# Editing a minibinder against a Dabb family protein

The target was a Dabb family protein from Bacteroidota.

Target sequence: MLTLGSVARANTRSHSEKAAGNSKELEGGFFHMVFFWLVDDTAEVKEKFLKELNNFVKEVDEIKKVHIGPPADTNRDVIDNTYSYNLLITFDSKKQQDIYQEHPAHKKFIENASSLWEKVLVYDSVKEN

Starting binder sequence: QFSREQYARIAATRAELLLRKLSGKEPEPIDEEELLALDFESDEEMLEYLVARFRRRNEEELGDNEALFREAAARFARSMRSLGESEHV

A model of the two together, with the target as the first chain:
């Protein structure tokens, strides 16, 4: 029997089916979130950055799902909308993230595009057991 | 870790973009081979060189805008001190 419960954990009765997952859950088990601050906000720099980033993510088979986008037009005090672009990647597990980090396409992206940003911030998150 | 060549290229490009943003003028391109030949001992030394070079080549148009160059130096230094974080994106 496969079950996605509110408390995903070891269950002494379990073995497993896969109900379709909770339709509101993101696919994957490991979430890699990167925020980039570009050195400047000209169309030239944005276009070069996005081209490099899109080419990179297409080459990494371990990526399960991807979002790339600028900050939303929101400005409540708790919101940090000062970044230029967010990269959100889902992976099946940390193993796929580790392969991603060592991937030749990742290295090439860093070599070609690191000059375009002046700051990054990274959050890694996993599903609750 | 970045090679010396990669580091110089990143430093040159970031400096050019930042100076363009802060000054509103297109700086002359920085030759990364020239930076490598100078063999700076620190990021701060390289930045001082790049800022002095920029000032010298644009002096007639920018004047003695010390605040602009101080801001550029501080931002460049911050960005280069955190360059290692880029490896984990």
């Amino acid at each position: 029997m496969l079950t996605l419960g509110s408390v995903a954990r070891a269950n002494t009765r379990s073995h497993s089916e896969k109900a379709a997952g909770n339709s509101k859950e993101l696919e994957g088990g490991f979430f890699h979130m990167v925020f980039f601050w570009l050195v400047d906000d000209t169309a030239e720099v944005k276009e070069k950055f996005l081209k490099e980033l899109n080419n990179f993510v297409k080459e990494v088979d371990e990526i399960k799902k991807v979002h790339i986008g600028p900050p939303a037009d929101t400005n409540r005090d708790v919101i940090d909308n000062t970044y230029s672009y967010n990269l959100l990647i889902t992976f099946d597990s940390k193993k796929q993230q580790d392969i991603y980090q060592e991937h030749p396409a990742h290295k090439k992206f860093i070599e070609n595009a690191s000059s375009l940003w002046e700051k990054v911030l990274v959050y890694d998150s996993v599903k609750e057991n | 870790q970045f090679s010396r060549e990669q580091y110089a290229r990143i430093a040159a490009t970031r400096a050019e973009l930042l100076l363009r943003k802060l000054s509103g003028k297109e700086p002359e391109p920085i030759d990364e081979e020239e930076l490598l030949a100078l063999d700076f001992e620190s990021d701060e030394e390289m930045l001082e060189y790049l800022v002095a070079r920029f000032r010298r080549r644009n002096e007639e148009e920018l004047g003695d805008n010390e605040a602009l160059f101080r801001e550029a130096a501080a931002r460049f230094a911050r960005s280069m001190r955190s360059l290692g974080e880029s490896e984990h994106v």

Every structure and binding effect described here was computed, and none was measured.

## The binder's C-terminal end and first helix

The first mutant, His88Tyr/Val89Ile, was made from the starting binder, the initial reference. Binder His88 had a backbone hydrogen bond to target Gln101. Binder Val89 had backbone bonds to target His32 and Tyr100, and its side chain sat among target Val34, Phe36, Phe109, Ile110, Trp117 and Val120. The pair was predicted to be harmless but no improvement, and was not kept. Both new residues preserved these contacts, suggesting that this hydrophobic pocket had room for an extra methyl group.

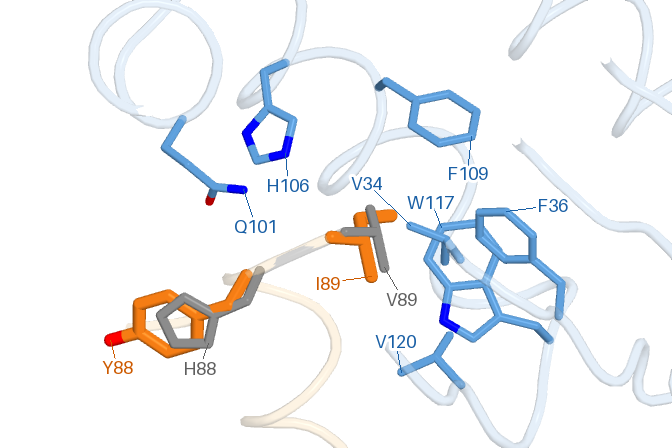
Val89Ile and His88Tyr near target Phe36, Gln101 and Trp117, with old side chains gray, new ones orange and target residues blue. Each close-up shows one of several predicted models, with close polar atoms joined by dashes; the discussion ignores those that don't recur across predictions.

Thr13Asn/Arg14Ser changed two helix 1 residues that lay against target Ser115; Arg14 also hydrogen-bonded to the backbone of target Ser114 and Trp117. By the model, this mutant was far less likely to bind, and it could not be placed reliably. Serine was probably too short to reach the target backbone, though Asn13 may have contributed.

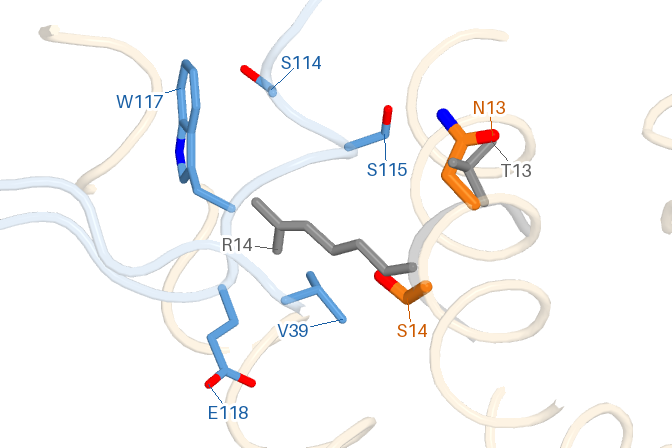
Arg14Ser and Thr13Asn, overlaid on the reference pose, with target Ser114, Ser115 and Trp117.

In Ile10Arg/Ser86Ala, the original isoleucine had touched target Ser114 and Ser115, and the serine had hydrogen-bonded to target Trp117. Predicted affinity was much lower, with no trustworthy complex. A long, charged side chain in a snug spot could explain this, as could the missing hydroxyl.

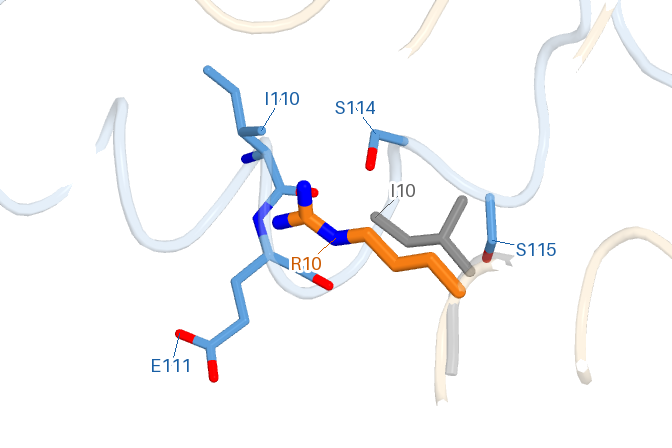
Ile10Arg beside target Glu111, Ser114 and Ser115.

Phe2Ile/Arg20Val replaced a ring resting on target Ile110 and an arginine salt-bridged to target Asp40 and Glu44. The edits were predicted to be very harmful and left the binding mode uncertain. Valine cannot pair with that acidic patch, a plausible cost, but the effect of removing the ring could not be separated from it.

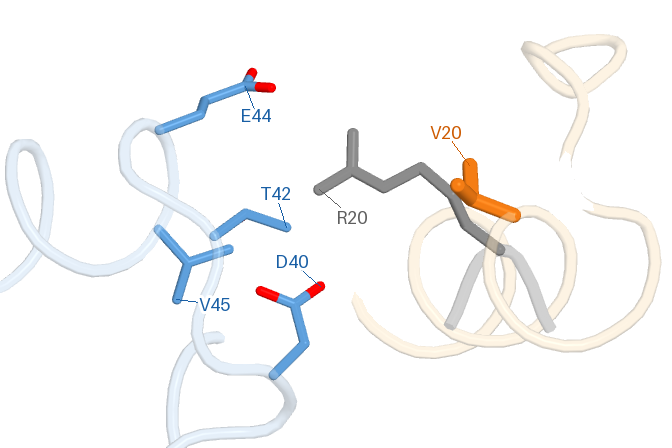
Arg20Val near target Asp40 and Glu44.

Leu18Pro/Val89Ala altered a leucine that grazed target Val39 and the valine in the target's pocket. The mutant was predicted to bind far more weakly, and no dependable structure emerged. Proline may have disrupted helix 1, while alanine would likely leave the pocket underfilled.

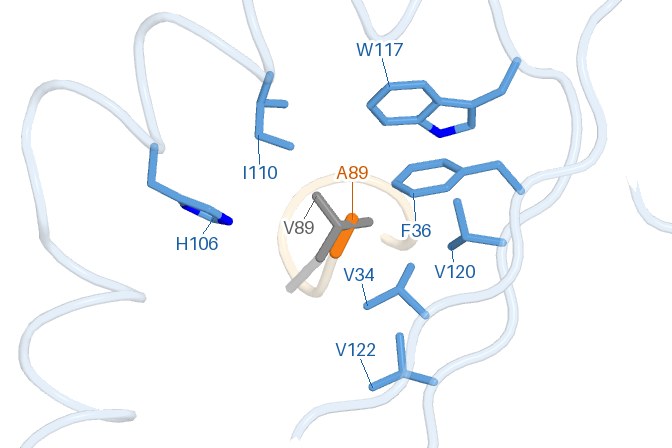
Val89Ala among target Val34, Phe36, Ile110 and Trp117.

Ser86Ala/Val89Ile edited the serine bonded to target Trp117 together with the pocket valine. Predicted affinity was lower. Ala86 still touched Trp117 but made no hydrogen bond. Ile89 filled the pocket, its backbone bonds shifting from target His32 and Tyr100 to Gln101 and His106. Since isoleucine had been tolerated in the first mutant, the lost hydroxyl seemed the likelier cause.

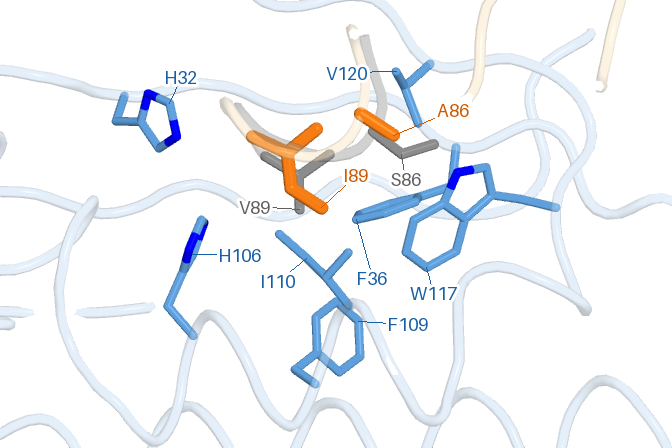
Val89Ile and Ser86Ala with target His32, His106 and Trp117.

Next came Thr13Asp/Val89Phe, at the threonine against target Ser115 and again at the pocket valine. The model made binding much less likely and found no convincing arrangement. A phenyl ring may have been too large for a site that accepted valine and isoleucine, and aspartate may have been costly to bury.

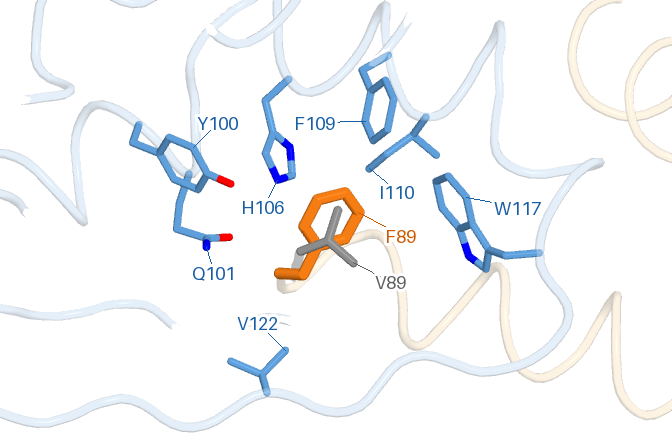
Val89Phe near target Tyr100, Phe109 and Trp117.

Thr13Ser/Leu18His changed the contact with target Ser115 and the glancing one with target Val39. This pair was predicted to be strongly harmful, and its position on the target was unresolved. Both edits reduced nonpolar character along helix 1, which may have mattered, but such modest contacts hardly explained so large a loss.

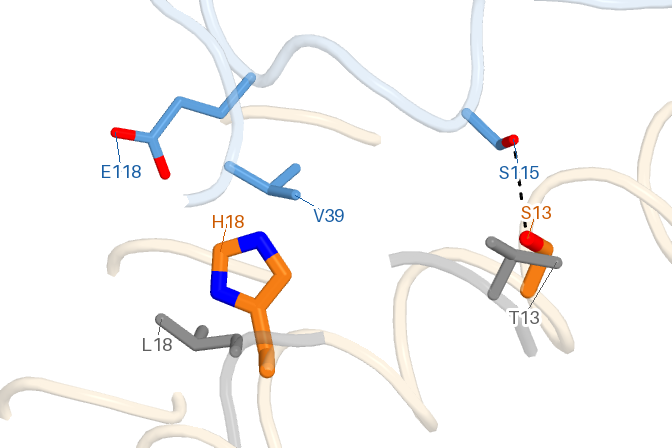
Leu18His and Thr13Ser with target Val39 and Ser115.

## The pocket's edge and the helix 1 arginines

Glu87Leu/His88Tyr was also made from the starting binder, whose Glu87 only brushed target Gln101, His106 and Ile110, and whose His88 had a backbone bond to Gln101. The mutant was predicted to bind more tightly and became the reference. Contacts at both positions stayed the same. Leucine may have suited the edge of a hydrophobic pocket better than a charge did, but neither edit was tested alone.

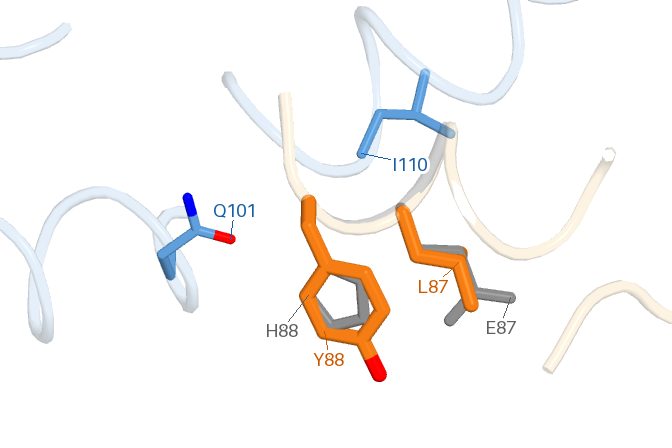
His88Tyr and Glu87Leu beside target Gln101 and Ile110.

Arg14Gln/Arg20Gln replaced the arginine bonded to the backbone of target Ser114 and Trp117 and the one paired with target Asp40 and Glu44. Predicted affinity fell sharply, and no reliable complex was found. Glutamine is shorter and neutral, so it could not form the salt bridges and may have fallen short of the backbone.

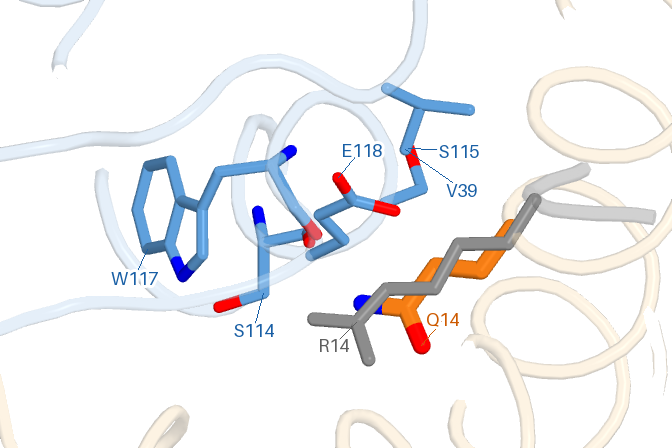
Arg14Gln, overlaid on the reference pose, near target Ser114, Ser115 and Trp117.

Arg14Lys/Leu83Ala edited the same backbone-binding arginine and a helix 4 leucine that lightly met target Ser114. The mutant was far less likely to bind, by the model. Lys14 nevertheless kept the arginine's contacts, while Ala83 had no stable partner and binder Ile10 lost target Ser114. The contacts explained little; lysine may have been a poorer hydrogen-bond donor here, or Leu83 may have supported the binder's fold.

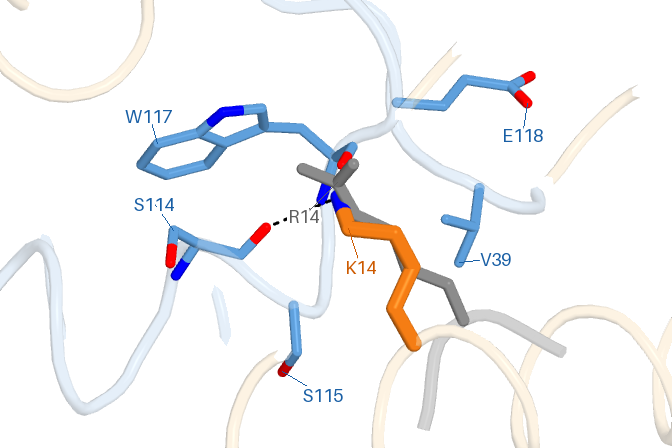
Arg14Lys with target Ser114, Ser115 and Trp117.

## The rim of the interface and the scaffold behind it

Glu16Tyr/Leu50Ile changed residues in helices 1 and 3, neither in steady contact with the target. The edits were predicted to be helpful and were carried into the reference. The new side chains also stayed off the target, although binder Gln6 regained its packing against target Glu111. Any benefit was presumably indirect, perhaps through how the helices sat together.

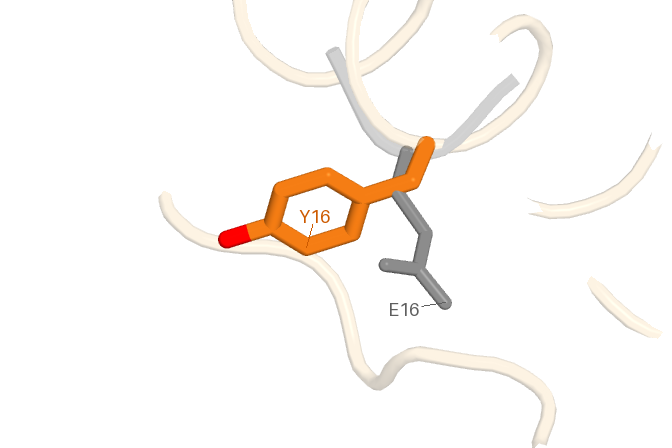
Glu16Tyr, with no target residue close enough to draw.

Ala8Ile/Glu45Ala likewise involved helix 1 and helix 3 positions without a regular target partner. Predicted affinity was about unchanged, and the reference stood. Neither new residue engaged the target, which probably explained the tolerance.

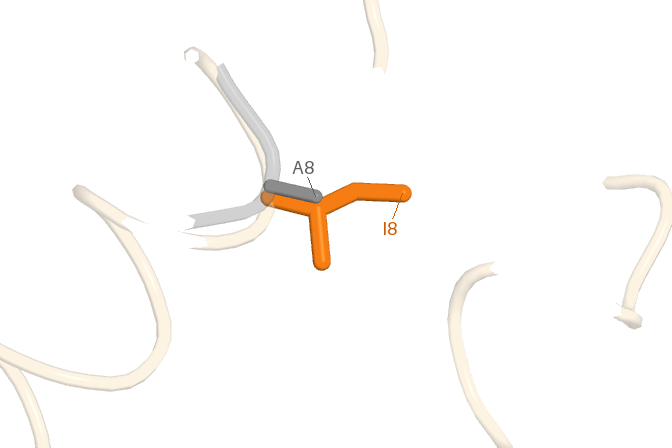
Ala8Ile, with no target residue within drawing range.

Arg9Lys/Leu83His altered two rim residues, the arginine skimming target Glu111 and the leucine skimming target Ser114. The mutant was predicted to bind more weakly. Lys9 lost touch with the target, and His83 remained marginal. Binder Ile10 left Ser114, and binder Val89 lost backbone bonds to target Gln101 and His106 that the reference had by then acquired. As with Ala83, replacing the leucine may have unsettled nearby contacts, though Lys9 could share the blame.

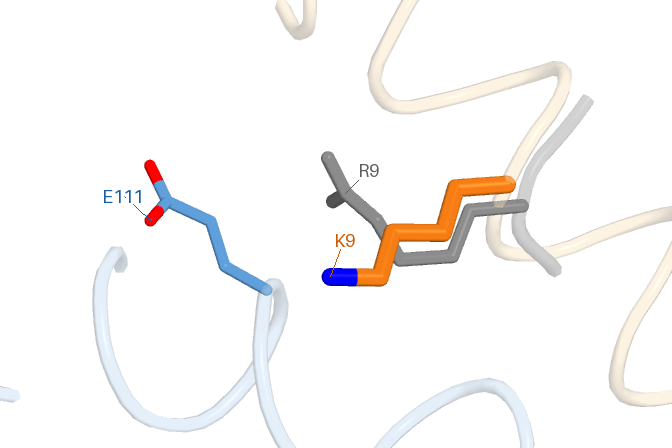
Arg9Lys next to target Glu111.

Lys25Arg/Asn58Ala changed a loop residue and a helix 3 residue, both lacking lasting target contacts. Predicted affinity was higher, and this mutant became the reference. Neither new residue met the target, but binder Leu17 regained contact with target Leu116 as binder Gln6 lost its packing on target Glu111. Alanine favors helices more than asparagine does, so a steadier scaffold was one possible reason.

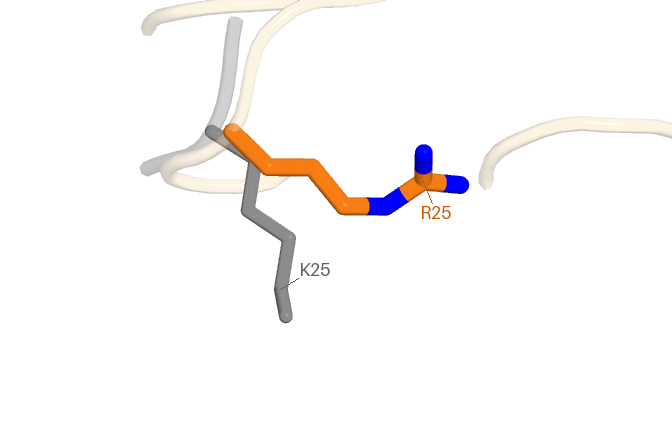
Lys25Arg, with no target residue near enough to show.

## The target-facing sides of helices 1 and 4

Arg14Lys/Leu17Trp edited the arginine bonded to the target backbone and a leucine lying on target Val39 and Leu116. The model rated binding less likely. Lys14 kept its bonds, and Trp17 additionally reached target Glu44, Val45 and Lys48, while the salt bridge to target Asp40 passed from binder Arg20 to Lys21. The bulky ring may have disturbed the charge pairing, or lysine may have been an imperfect substitute. Broader contact did not bring better predicted binding.

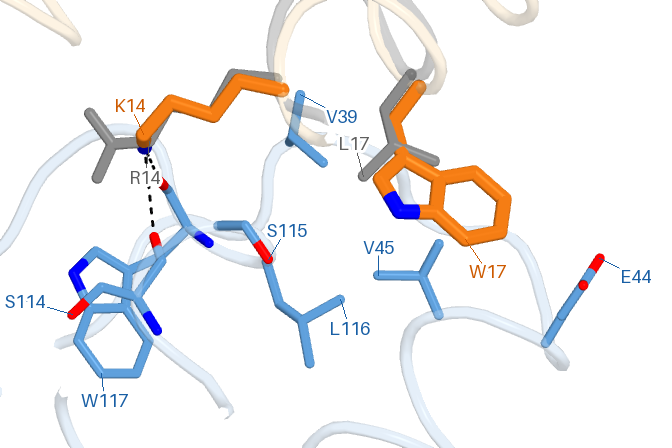
Leu17Trp and Arg14Lys with target Val39, Glu44, Leu116 and Trp117.

In Arg75Trp/Tyr88Thr, the arginine had formed a salt bridge with target Glu118, and the tyrosine a backbone bond with target Gln101. The combination was predicted to be very harmful. Trp75 found no stable partner. Thr88 kept its bond, but binder Val89 lost its own to Gln101, and binder Leu17 left target Leu116. Losing the charge pair was a likely cause, possibly compounded by the smaller residue at 88.

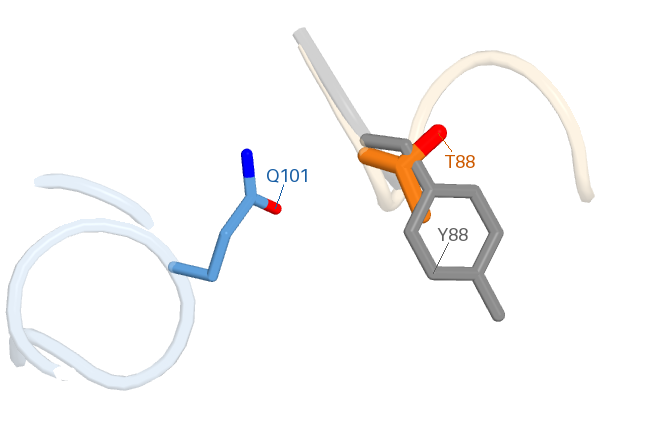
Tyr88Thr beside target Gln101.

Arg9Glu/Tyr88Asn changed an arginine that now had no steady target contact and the tyrosine bonded to target Gln101. Weaker binding was predicted. Asn88 lost the bond and only grazed target His32, Gln101 and Val122. Binder Leu87 settled against target Ile110, while binder Ser86 lost its hydrogen bond to target Trp117. Asparagine may have distorted the end of helix 4, and Glu9 may have been repelled by target Glu111.

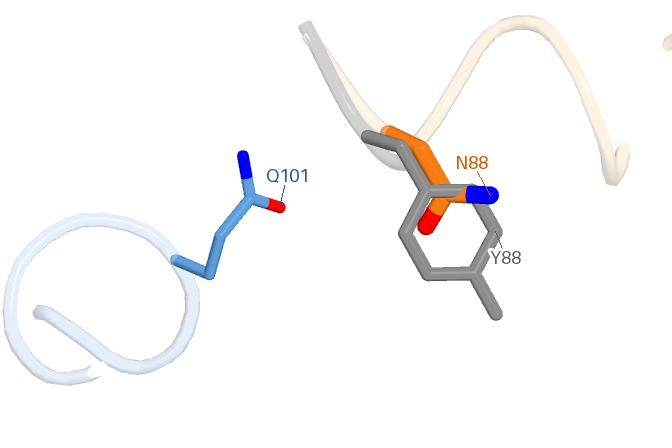
Tyr88Asn near target Gln101.

Arg9Val/Ile10Leu replaced the same free arginine and the isoleucine resting on target Ser115. Predicted affinity was lower. Val9 stayed off the target, and Leu10 touched target Ser114 as well as Ser115, so the contacts did not account for the decline. Valine's weaker preference for helices was one possibility.

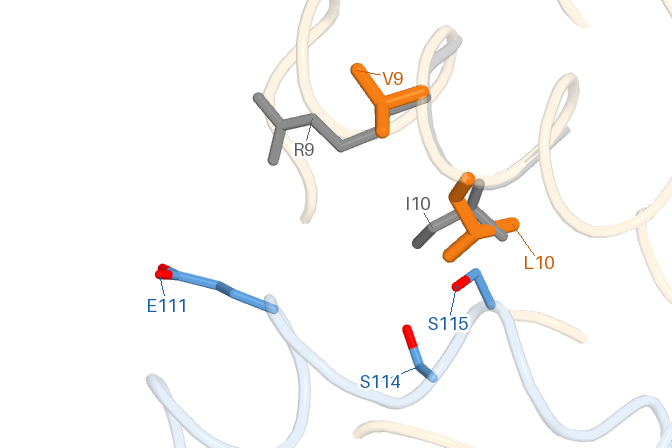
Ile10Leu and Arg9Val with target Glu111, Ser114 and Ser115.

## The interface as a whole

The best design combined Glu87Leu/His88Tyr, Glu16Tyr/Leu50Ile and Lys25Arg/Asn58Ala. By the model it was far more likely to bind than the starting binder, and its interface was predicted with confidence.

Final binder sequence: QFSREQYARIAATRAYLLLRKLSGREPEPIDEEELLALDFESDEEMLEYIVARFRRRAEEELGDNEALFREAAARFARSMRSLGESLYV

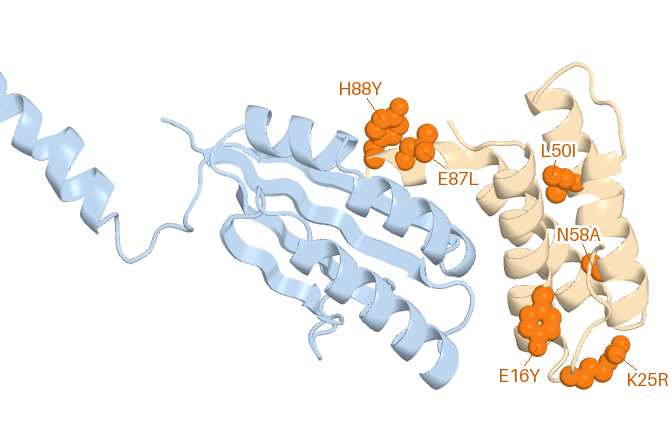
The final complex, with the target pale blue, the binder pale orange and side chains that differ from the start as orange spheres.

The predictions favored a branched aliphatic residue, valine or isoleucine, at binder position 89, filling the target pocket of Val34, Phe36, Phe109, Ile110, Trp117 and Val120. Around it they favored backbone hydrogen bonds from binder positions 88 and 89, leucine and tyrosine at 87 and 88, and a hydroxyl at 86 for target Trp117. Along helix 1, they preferred binder Ile10 and Thr13 against target Ser115, Arg14 reaching the target backbone at Ser114 and Trp117, and leucines at 17 and 18 beside target Val39. The target's acids were best matched by arginines, binder Arg20 for Asp40 and Glu44 and binder Arg75 for Glu118.

Because edits came in pairs, these assignments remained inferences. The predictions argued against removing those arginines, even for lysine at 14, and against alanine or phenylalanine at 89, proline or a Trp17 ring in helix 1, small polar residues at 88, and replacing binder Leu83. Every predicted gain came from editing the rim or scaffold while leaving the central side chains in place.